Target, a nucleotidyltransferase domain-containing protein from Phycisphaerales: MPADAPSSESIAAFCKRWGIRELWLFGSLARGDSTPGSDADVLAIFEPDATTSTWDWPEMTDELAAIFGRPVDLLSAGVLRNPFRRESIMASRRVLYAA

Starting antibody Fv: VH: EVKLHQSGAELVNPGASVKISCKAPGYTYNNYIMEWVKQRPGHGLEWIGEIFVAVGVTNYNEKFKDKATFTADTSSNTAYMQLSSLTSDDSAVYYCAKDQMLYWGQGTTVTVSS VL: DIELTQSPSSMYASLGERVTITCKASQDSSSYFNWFQQKPGKSPKTLIYHTSNLMDGVPSRFSGSGSGQDYSLIISSLEFEDMGIYYCLQDDDDTLTFGGGTKLELK

Predicted structure:
Amino acid sequence: MPADAPSSESIAAFCKRWGIRELWLFGSLARGDSTPGSDADVLAIFEPDATTSTWDWPEMTDELAAIFGRPVDLLSAGVLRNPFRRESIMASRRVLYAA
Amino acid sequence: EVKLHQSGAELVNPGASVKISCKAPGYTYNNYIMEWVKQRPGHGLEWIGEIFVAVGVTNYNEKFKDKATFTADTSSNTAYMQLSSLTSDDSAVYYCAKDQMLYWGQGTTVTVSS
Amino acid sequence: DIELTQSPSSMYASLGERVTITCKASQDSSSYFNWFQQKPGKSPKTLIYHTSNLMDGVPSRFSGSGSGQDYSLIISSLEFEDMGIYYCLQDDDDTLTFGGGTKLELK
């Protein structure tokens, strides 16, 4: 099992633990043009009843970094409010988990 | 100029529901986010939540997640907000606003009578 | 969890005066701020987006600035039509939070 490819089991367990409905990979890793120094760009869409807060963000980010084997830039769905960021994310996204 | 058109004023009984529509221009692509905002007299502006229309992803202010429900119909360029279990605290003007609130609807007044 | 403090809550100013309205975020400096004007009986109108960018058709006497926790809307020379209520909005890429508003009245 490649160390640089996250397992679907680890991703699913992570999402269930944190109440995440969908987890998207985007950016250079999703496009396949990353370098060894590239962060994983990840967007989380939470279940309506999730209780996750800003206090949980560092722990979630660290868990994902361990799963990906690289630094993670973990974003919330609010970044889609910017139309240019939204267009870029939608063009490259890969759905890693969907409940 | 982007012009959002909201449905008309509502006078409703306590405990009822109301559904407010917000229509974007016919040339509007469905890749946008519609925001919903509440304004009570003397209370300023409150963010209710949003819907990313193309994929139906919703995000609610915690205060409103048991009050508001968002839907959209991409074929008609119309977003909807349903408010349920209405009380006098829900009497307000409700706005839709598109894409980081750059463009605003004209507002819909909801009055909950006794 | 983000609190946004808008100051002042109301003010009087004279024509031609420089007016400054501020918003202070309780935390997190990685945010976008928008500014809105609302006149009586009308919907809000966006003046400034992404902290400092003027919307098309907004007079150049309006400007926005800020970073970190502190953001400002400036009217360089107050005009008759600038009367109304001004709101800031913080977009922290998670939630949207409005300031409490500033009622601007002419002397």

The site lay on the target's helical residues A77 to R81, R85, R86 and M90, with strand residues R21, W24, I45 and S76 nearby. Antibody residues carry H: or L: for heavy or light chain and are numbered sequentially along each; target residues have no prefix. All structures were predictions, and effects on binding were computed from them rather than measured.

Round 1 swapped D to Y at position L:92 and D to G at position L:93. L:D92 had no steady contact, while L:D93 touched V79, salt-bridged R85 and hydrogen-bonded to S76 through backbone. The pair was predicted to be harmful, and the variant could not be placed reliably. Losing the charge facing R85 may have contributed.

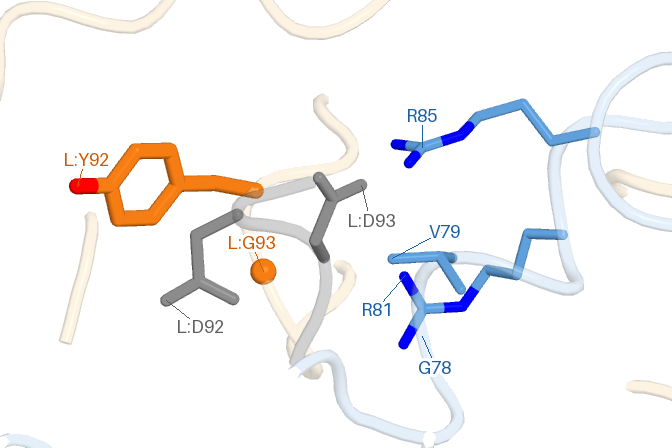
D to Y at L:92 and D to G at L:93 near V79, R81 and R85, with old side chains gray, new ones orange and target residues blue. These views use one predicted model apiece and draw its polar contacts as dashes; a bond that most other predictions lack is treated as absent in the text.

Round 2 tried Y to D at position H:32, which grazed R86, and F to W at position H:52, which rested on L80. These swaps were predicted to be harmful. No dependable binding arrangement emerged, leaving the cause unclear.

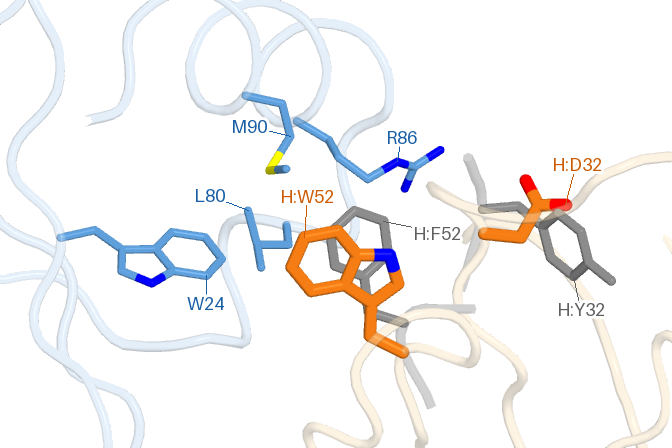
Y to D at H:32 and F to W at H:52, with W24, L80, R86 and M90.

Round 3 changed three residues lying against R81: I to K at position H:33, Q to Y at position H:100 and L to Q at position L:96. The combination was predicted to be very harmful, and its placement was uncertain. A lysine beside an arginine could have caused repulsion, though that swap was not tested alone.

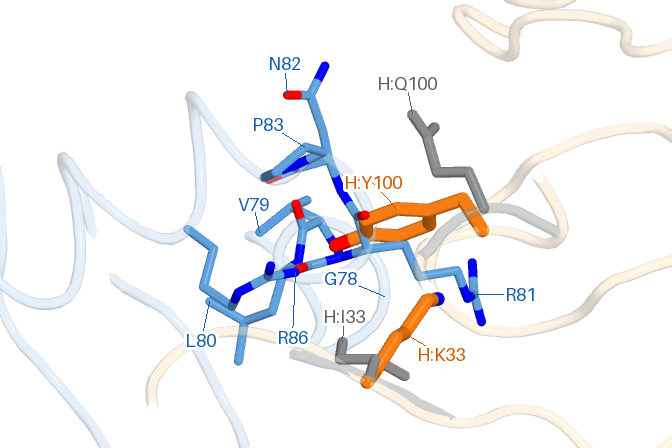
I to K at H:33 and Q to Y at H:100 around L80, R81 and R86, with the variant laid onto the earlier design's pose.

Round 4 swapped E to D at position H:50 and N to F at position H:59. H:E50 lay against R81 and salt-bridged it; H:N59 only brushed it. Predicted to be helpful, the pair entered the running best. H:D50 kept the salt bridge and H:F59 settled against A77, while H:D99 reached P83, L:Y32 reached N82 and L:H50 reached F84. The shorter acid may have left R81 more room as the ring added nonpolar contact.

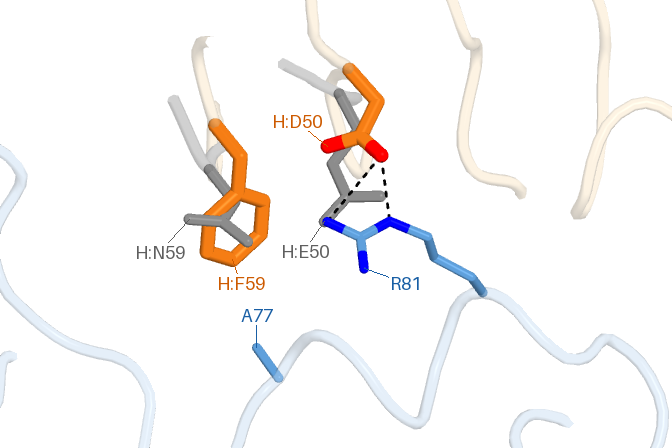
E to D at H:50 and N to F at H:59, with A77 and R81.

Round 5 made N to W at position H:31 and D to T at position L:91. H:N31 touched R86 and shared a backbone hydrogen bond with it, and L:D91 salt-bridged R81. The result was predicted to be very harmful, with no trustworthy complex. Removing an acid from R81 and adding bulk near R86 were both plausible causes.

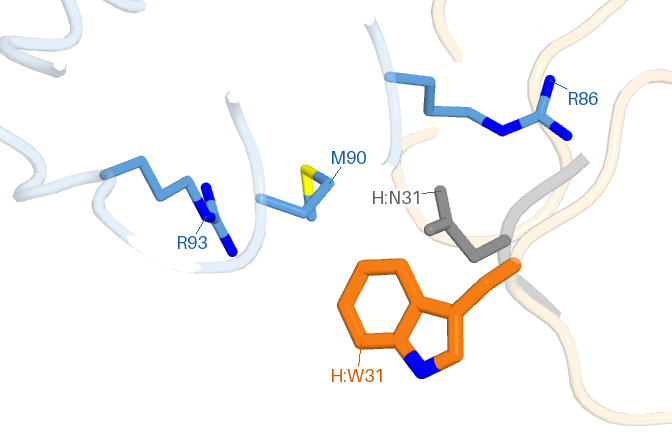
N to W at H:31, with R86, M90 and R93.

Round 6 combined Q to E at position H:100, which contacted R81 and N82, with D to G at position L:93, which met V79 and R85. This was predicted to be harmful. H:E100 merely skimmed P83, L:G93 made only a backbone hydrogen bond to R81, and H:I33 left L80 and R81. The new acid apparently found no partner to make up for the lost R85 bridge.

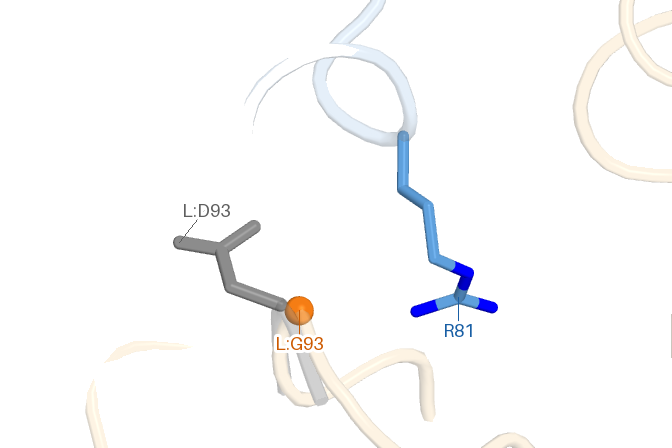
D to G at L:93 beside R81, with the old binder laid onto the new pose.

Round 7 swapped I to W at position H:33 and V to L at position H:55. H:I33 sat against L80 and R81, and H:V55 had a backbone hydrogen bond to R21. The swaps were predicted to be helpful and were carried forward. H:W33 kept both contacts and hydrogen-bonded to the L80 backbone, while H:L55 kept its bond and reached W24. A broad indole suits an arginine's flat face, and the additions seemingly outweighed contacts lost at N82, P83 and M90.

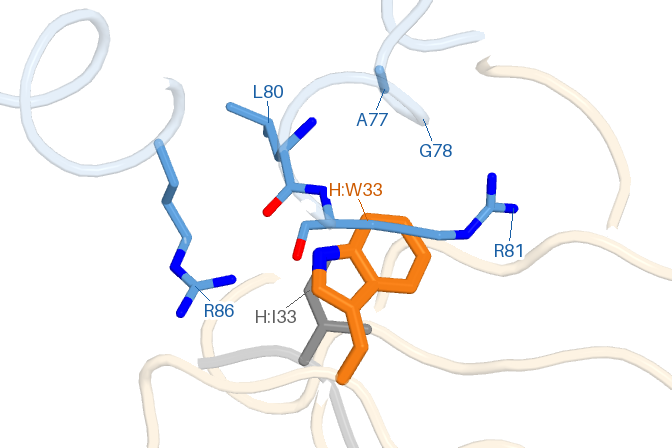
I to W at H:33, with A77, L80, R81 and R86.

Round 8 tried W to Y at position H:33, the ring against L80 and R81, and D to E at position L:93, which met S76, V79 and R85. The pair was predicted to be harmless but no gain, so the running best stood. H:Y33 touched A77, L80 and R81 without the hydrogen bond, L:E93 kept the aspartate's contacts, and H:E35 gained a salt bridge to R81. Keeping a ring and an acid probably mattered more than their exact identities.

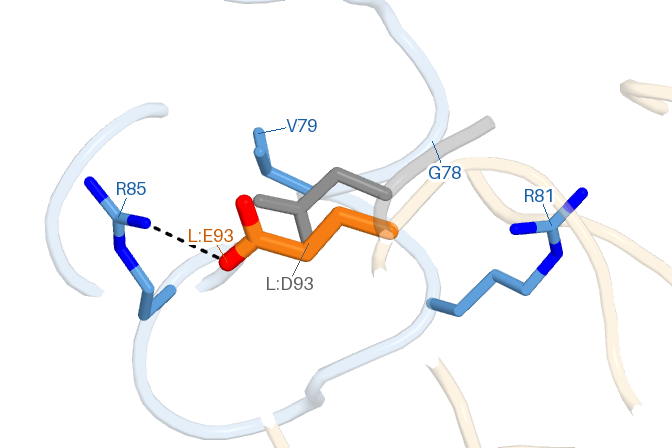
D to E at L:93, with V79, R81 and R85.

Round 9 swapped G to H at position H:56, V to I at position H:57 and Q to M at position H:100. The old residues grazed R21, touched I45 and lay against R81, respectively. Together the swaps were predicted to be helpful, giving a new running best. H:H56 made a backbone hydrogen bond to R21, H:I57 spanned I45 and A77, and H:M100 stayed against R81. Fuller nonpolar contact may have helped, but the credit could not be divided.

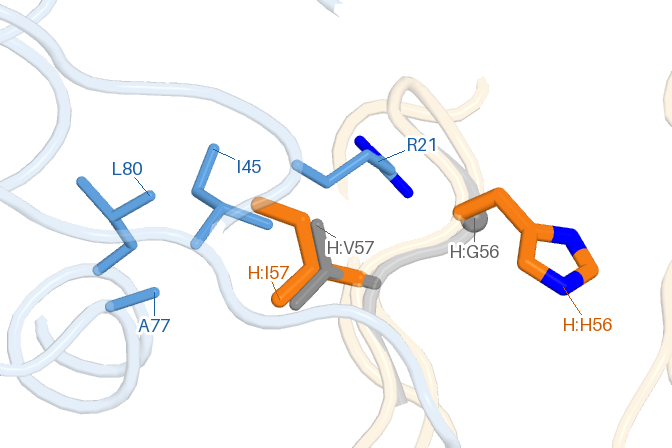
G to H at H:56 and V to I at H:57, with R21, I45, A77 and L80.

Round 10 made W to I at position H:33, D to E at position H:50 and L to V at position H:55. H:W33 held L80 and R81, H:D50 salt-bridged R81, and H:L55 met R21, W24 and M90. These reversions were predicted to be very harmful. H:I33 lacked the bond to L80, H:V55 retained only W24, and although H:E50 still bridged R81, L:D93 lost V79 and R85. A poorer fit around R81 may have spread to the light chain.

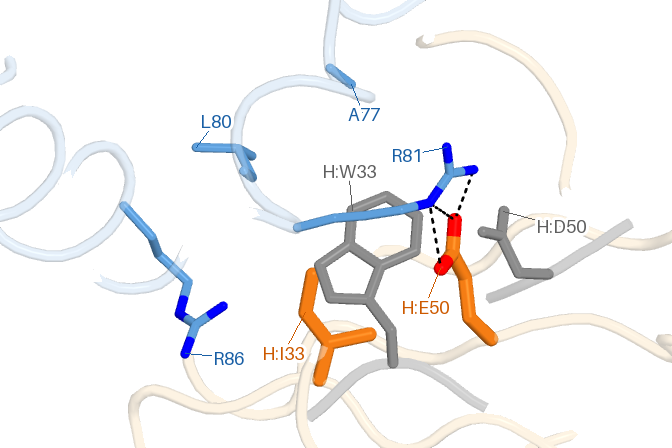
W to I at H:33 and D to E at H:50, with A77, L80, R81 and R86.

Round 11 swapped F to L at position H:52, D to E at position H:99 and L to N at position H:102. H:F52 leaned on R86; the others had no lasting contact. The set was predicted to be harmless, without improving on the running best. H:L52 met L80 instead, H:E99 salt-bridged R86 and H:N102 stayed clear of the target. The contacts did not explain why the added bridge brought no gain.

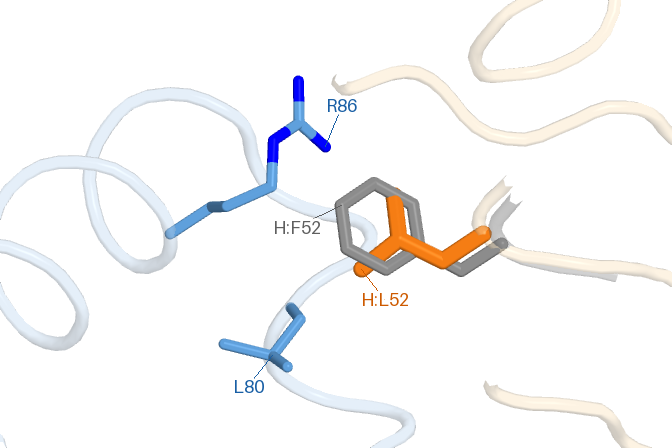
F to L at H:52, with L80 and R86.

Round 12 paired W to I at position H:33 with M to E at position H:100. Both old residues flanked R81, and the tryptophan also bonded to L80. The prediction was that this would be very harmful. H:I33 lost that bond, H:E100 touched R81 and N82 without forming a salt bridge, and L:D91 lost its bridge to R81. This arginine seemed to need cover from a ring and a nonpolar chain more than another acid.

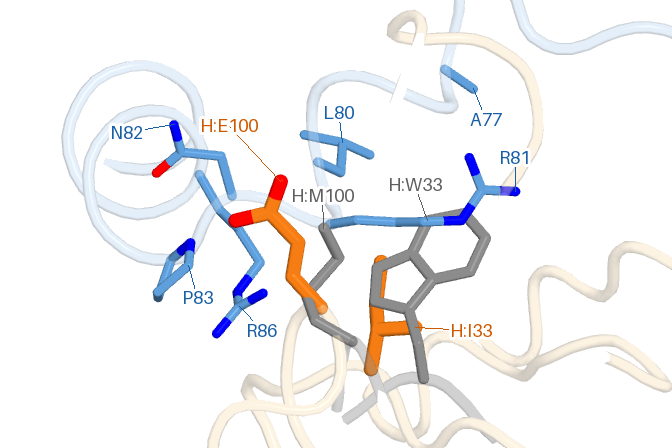
W to I at H:33 and M to E at H:100, with L80, R81, N82 and R86.

Round 13 tried F to L at position H:52, which rested against R86, and D to E at position H:99, which had no steady partner. Again these were predicted to be harmless, and the running best stayed. H:L52 touched L80 and R86, and H:E99 bridged R86. Leucine appeared an adequate substitute for the ring, and comparison with round 11 suggested that the H:102 swap had mattered little.

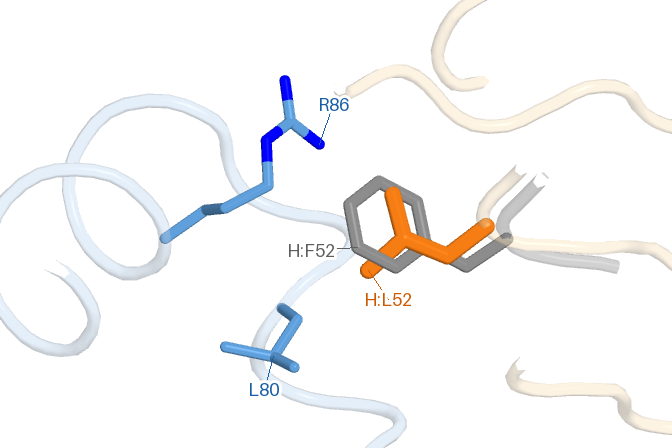
F to L at H:52, with L80 and R86.

Round 14 swapped D to E at position H:50, which salt-bridged R81, and M to Q at position H:100, which lay along it. Restoring these starting residues was predicted to be very harmful. H:E50 kept the bridge and H:Q100 hydrogen-bonded to the R81 backbone, but L:D93 lost S76, V79 and R85. The R85 bridge had also vanished with H:E50 in round 10, hinting that the longer acid shifted the fit in this setting.

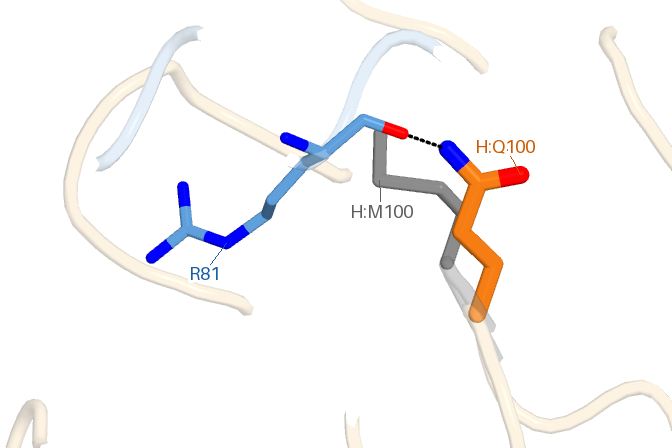
M to Q at H:100 beside R81.

Round 15 made D to E at position H:99 and S to G at position L:31, where neither residue consistently touched the target. The swaps were predicted to be harmless but brought no advance. H:E99 again bridged R86, and L:G31 remained out of contact. The bridge may have been too exposed to water to add much.

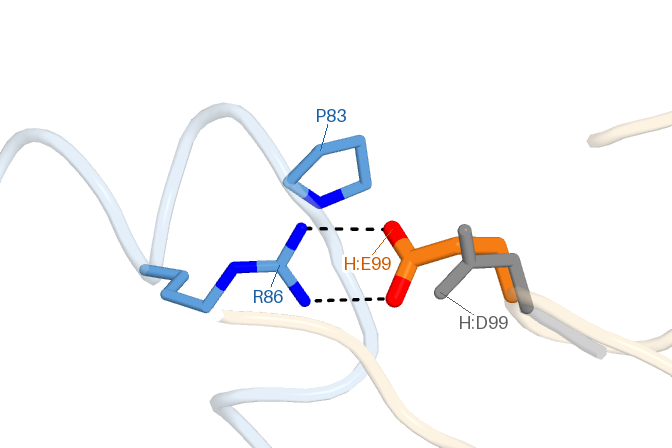
D to E at H:99, with P83 and R86.

Round 16 combined F to V at position H:52, which touched R86, with D to Y at position L:93, which met S76, V79 and R85. This pairing was predicted to be very harmful. H:V52 had no steady contact, and L:Y93 kept its neighbors but replaced the R85 salt bridge with a hydrogen bond. H:W33 also lost its bond to L80. Valine was probably too short, and tyrosine a poor substitute for a charge.

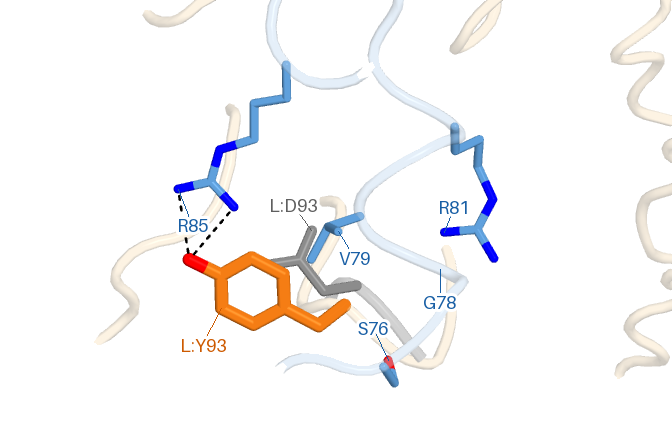
D to Y at L:93, with S76, V79, R81 and R85.

Round 17 swapped W to D at position H:33, F to D at position H:52 and D to W at position L:93. The old residues held L80 and R81, leaned on R86, and met S76, V79 and R85, respectively. The trio was predicted to be very harmful. H:D33 touched only R81, H:D52 salt-bridged R86, and L:W93 kept S76 and V79 but lost R85. The new bridge apparently could not repay the lost ring contacts and R85 pairing.

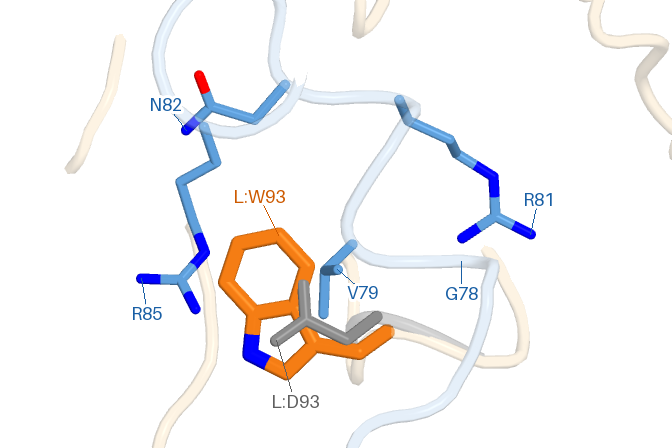
D to W at L:93, with V79, R81 and R85.

Round 18 tried N to G at position H:31, D to T at position L:93 and L to D at position L:96. H:N31 hydrogen-bonded to R86, L:D93 met S76, V79 and R85, and L:L96 rested against R81. These too were predicted to be very harmful. H:G31 hardly reached R86, L:T93 made only a backbone hydrogen bond to R81, and L:D96 found no steady partner. H:M100 and L:D91 also let go of R81, suggesting that its enclosure had opened.

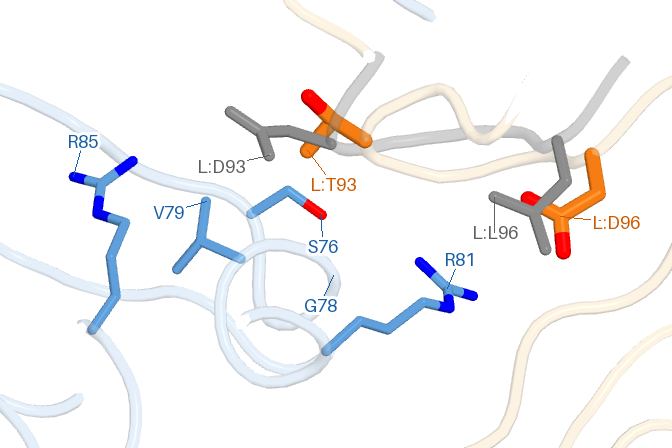
D to T at L:93 and L to D at L:96, with S76, V79, R81 and R85.

The best design overall came from round 9 and carried the swaps of rounds 4, 7 and 9, all in the heavy chain. It was predicted to bind far better than the start, with a confidently modelled interface.

Its sequence: VH: EVKLHQSGAELVNPGASVKISCKAPGYTYNNYWMEWVKQRPGHGLEWIGDIFVALHITFYNEKFKDKATFTADTSSNTAYMQLSSLTSDDSAVYYCAKDMMLYWGQGTTVTVSS VL: DIELTQSPSSMYASLGERVTITCKASQDSSSYFNWFQQKPGKSPKTLIYHTSNLMDGVPSRFSGSGSGQDYSLIISSLEFEDMGIYYCLQDDDDTLTFGGGTKLELK

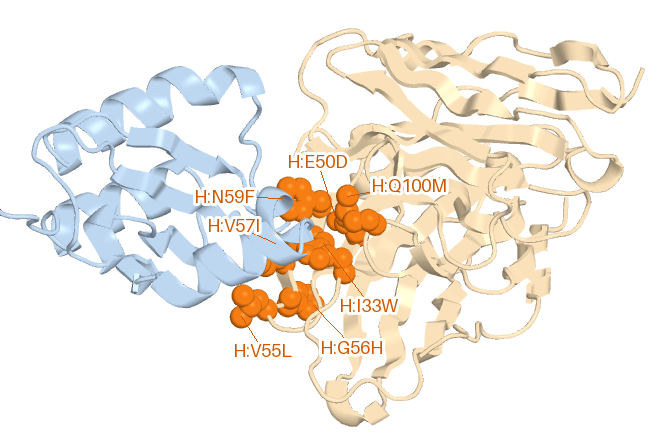
The whole final complex, with the target pale blue, the binder pale orange and side chains that differ from the start as orange spheres.

The predictions favored enclosing R81 with an aromatic ring at H:33 (W or Y), acids at H:50 and L:91, preferably the short D at H:50, and nonpolar chains at H:100 (M) and L:96 (L). They also favored an acid, D or E, facing R85 from L:93. Along the second heavy-chain loop, they favored F or L at H:52 near L80 and R86, L at H:55 against W24 and M90, I at H:57 against I45 and A77, and F at H:59 over A77 and G78. H:H56 and H:N31 supplied hydrogen bonds to R21 and R86.

Because swaps always came in groups, each preference remained an inference. The predictions argued against removing the acid at L:91 or L:93, giving up the ring at H:33, shrinking H:52 to V, or adding charges at H:33, H:100 or L:96. Although the site was rich in arginine, extra acids brought no predicted gain, and the favored designs combined well-placed salt bridges with close nonpolar contact.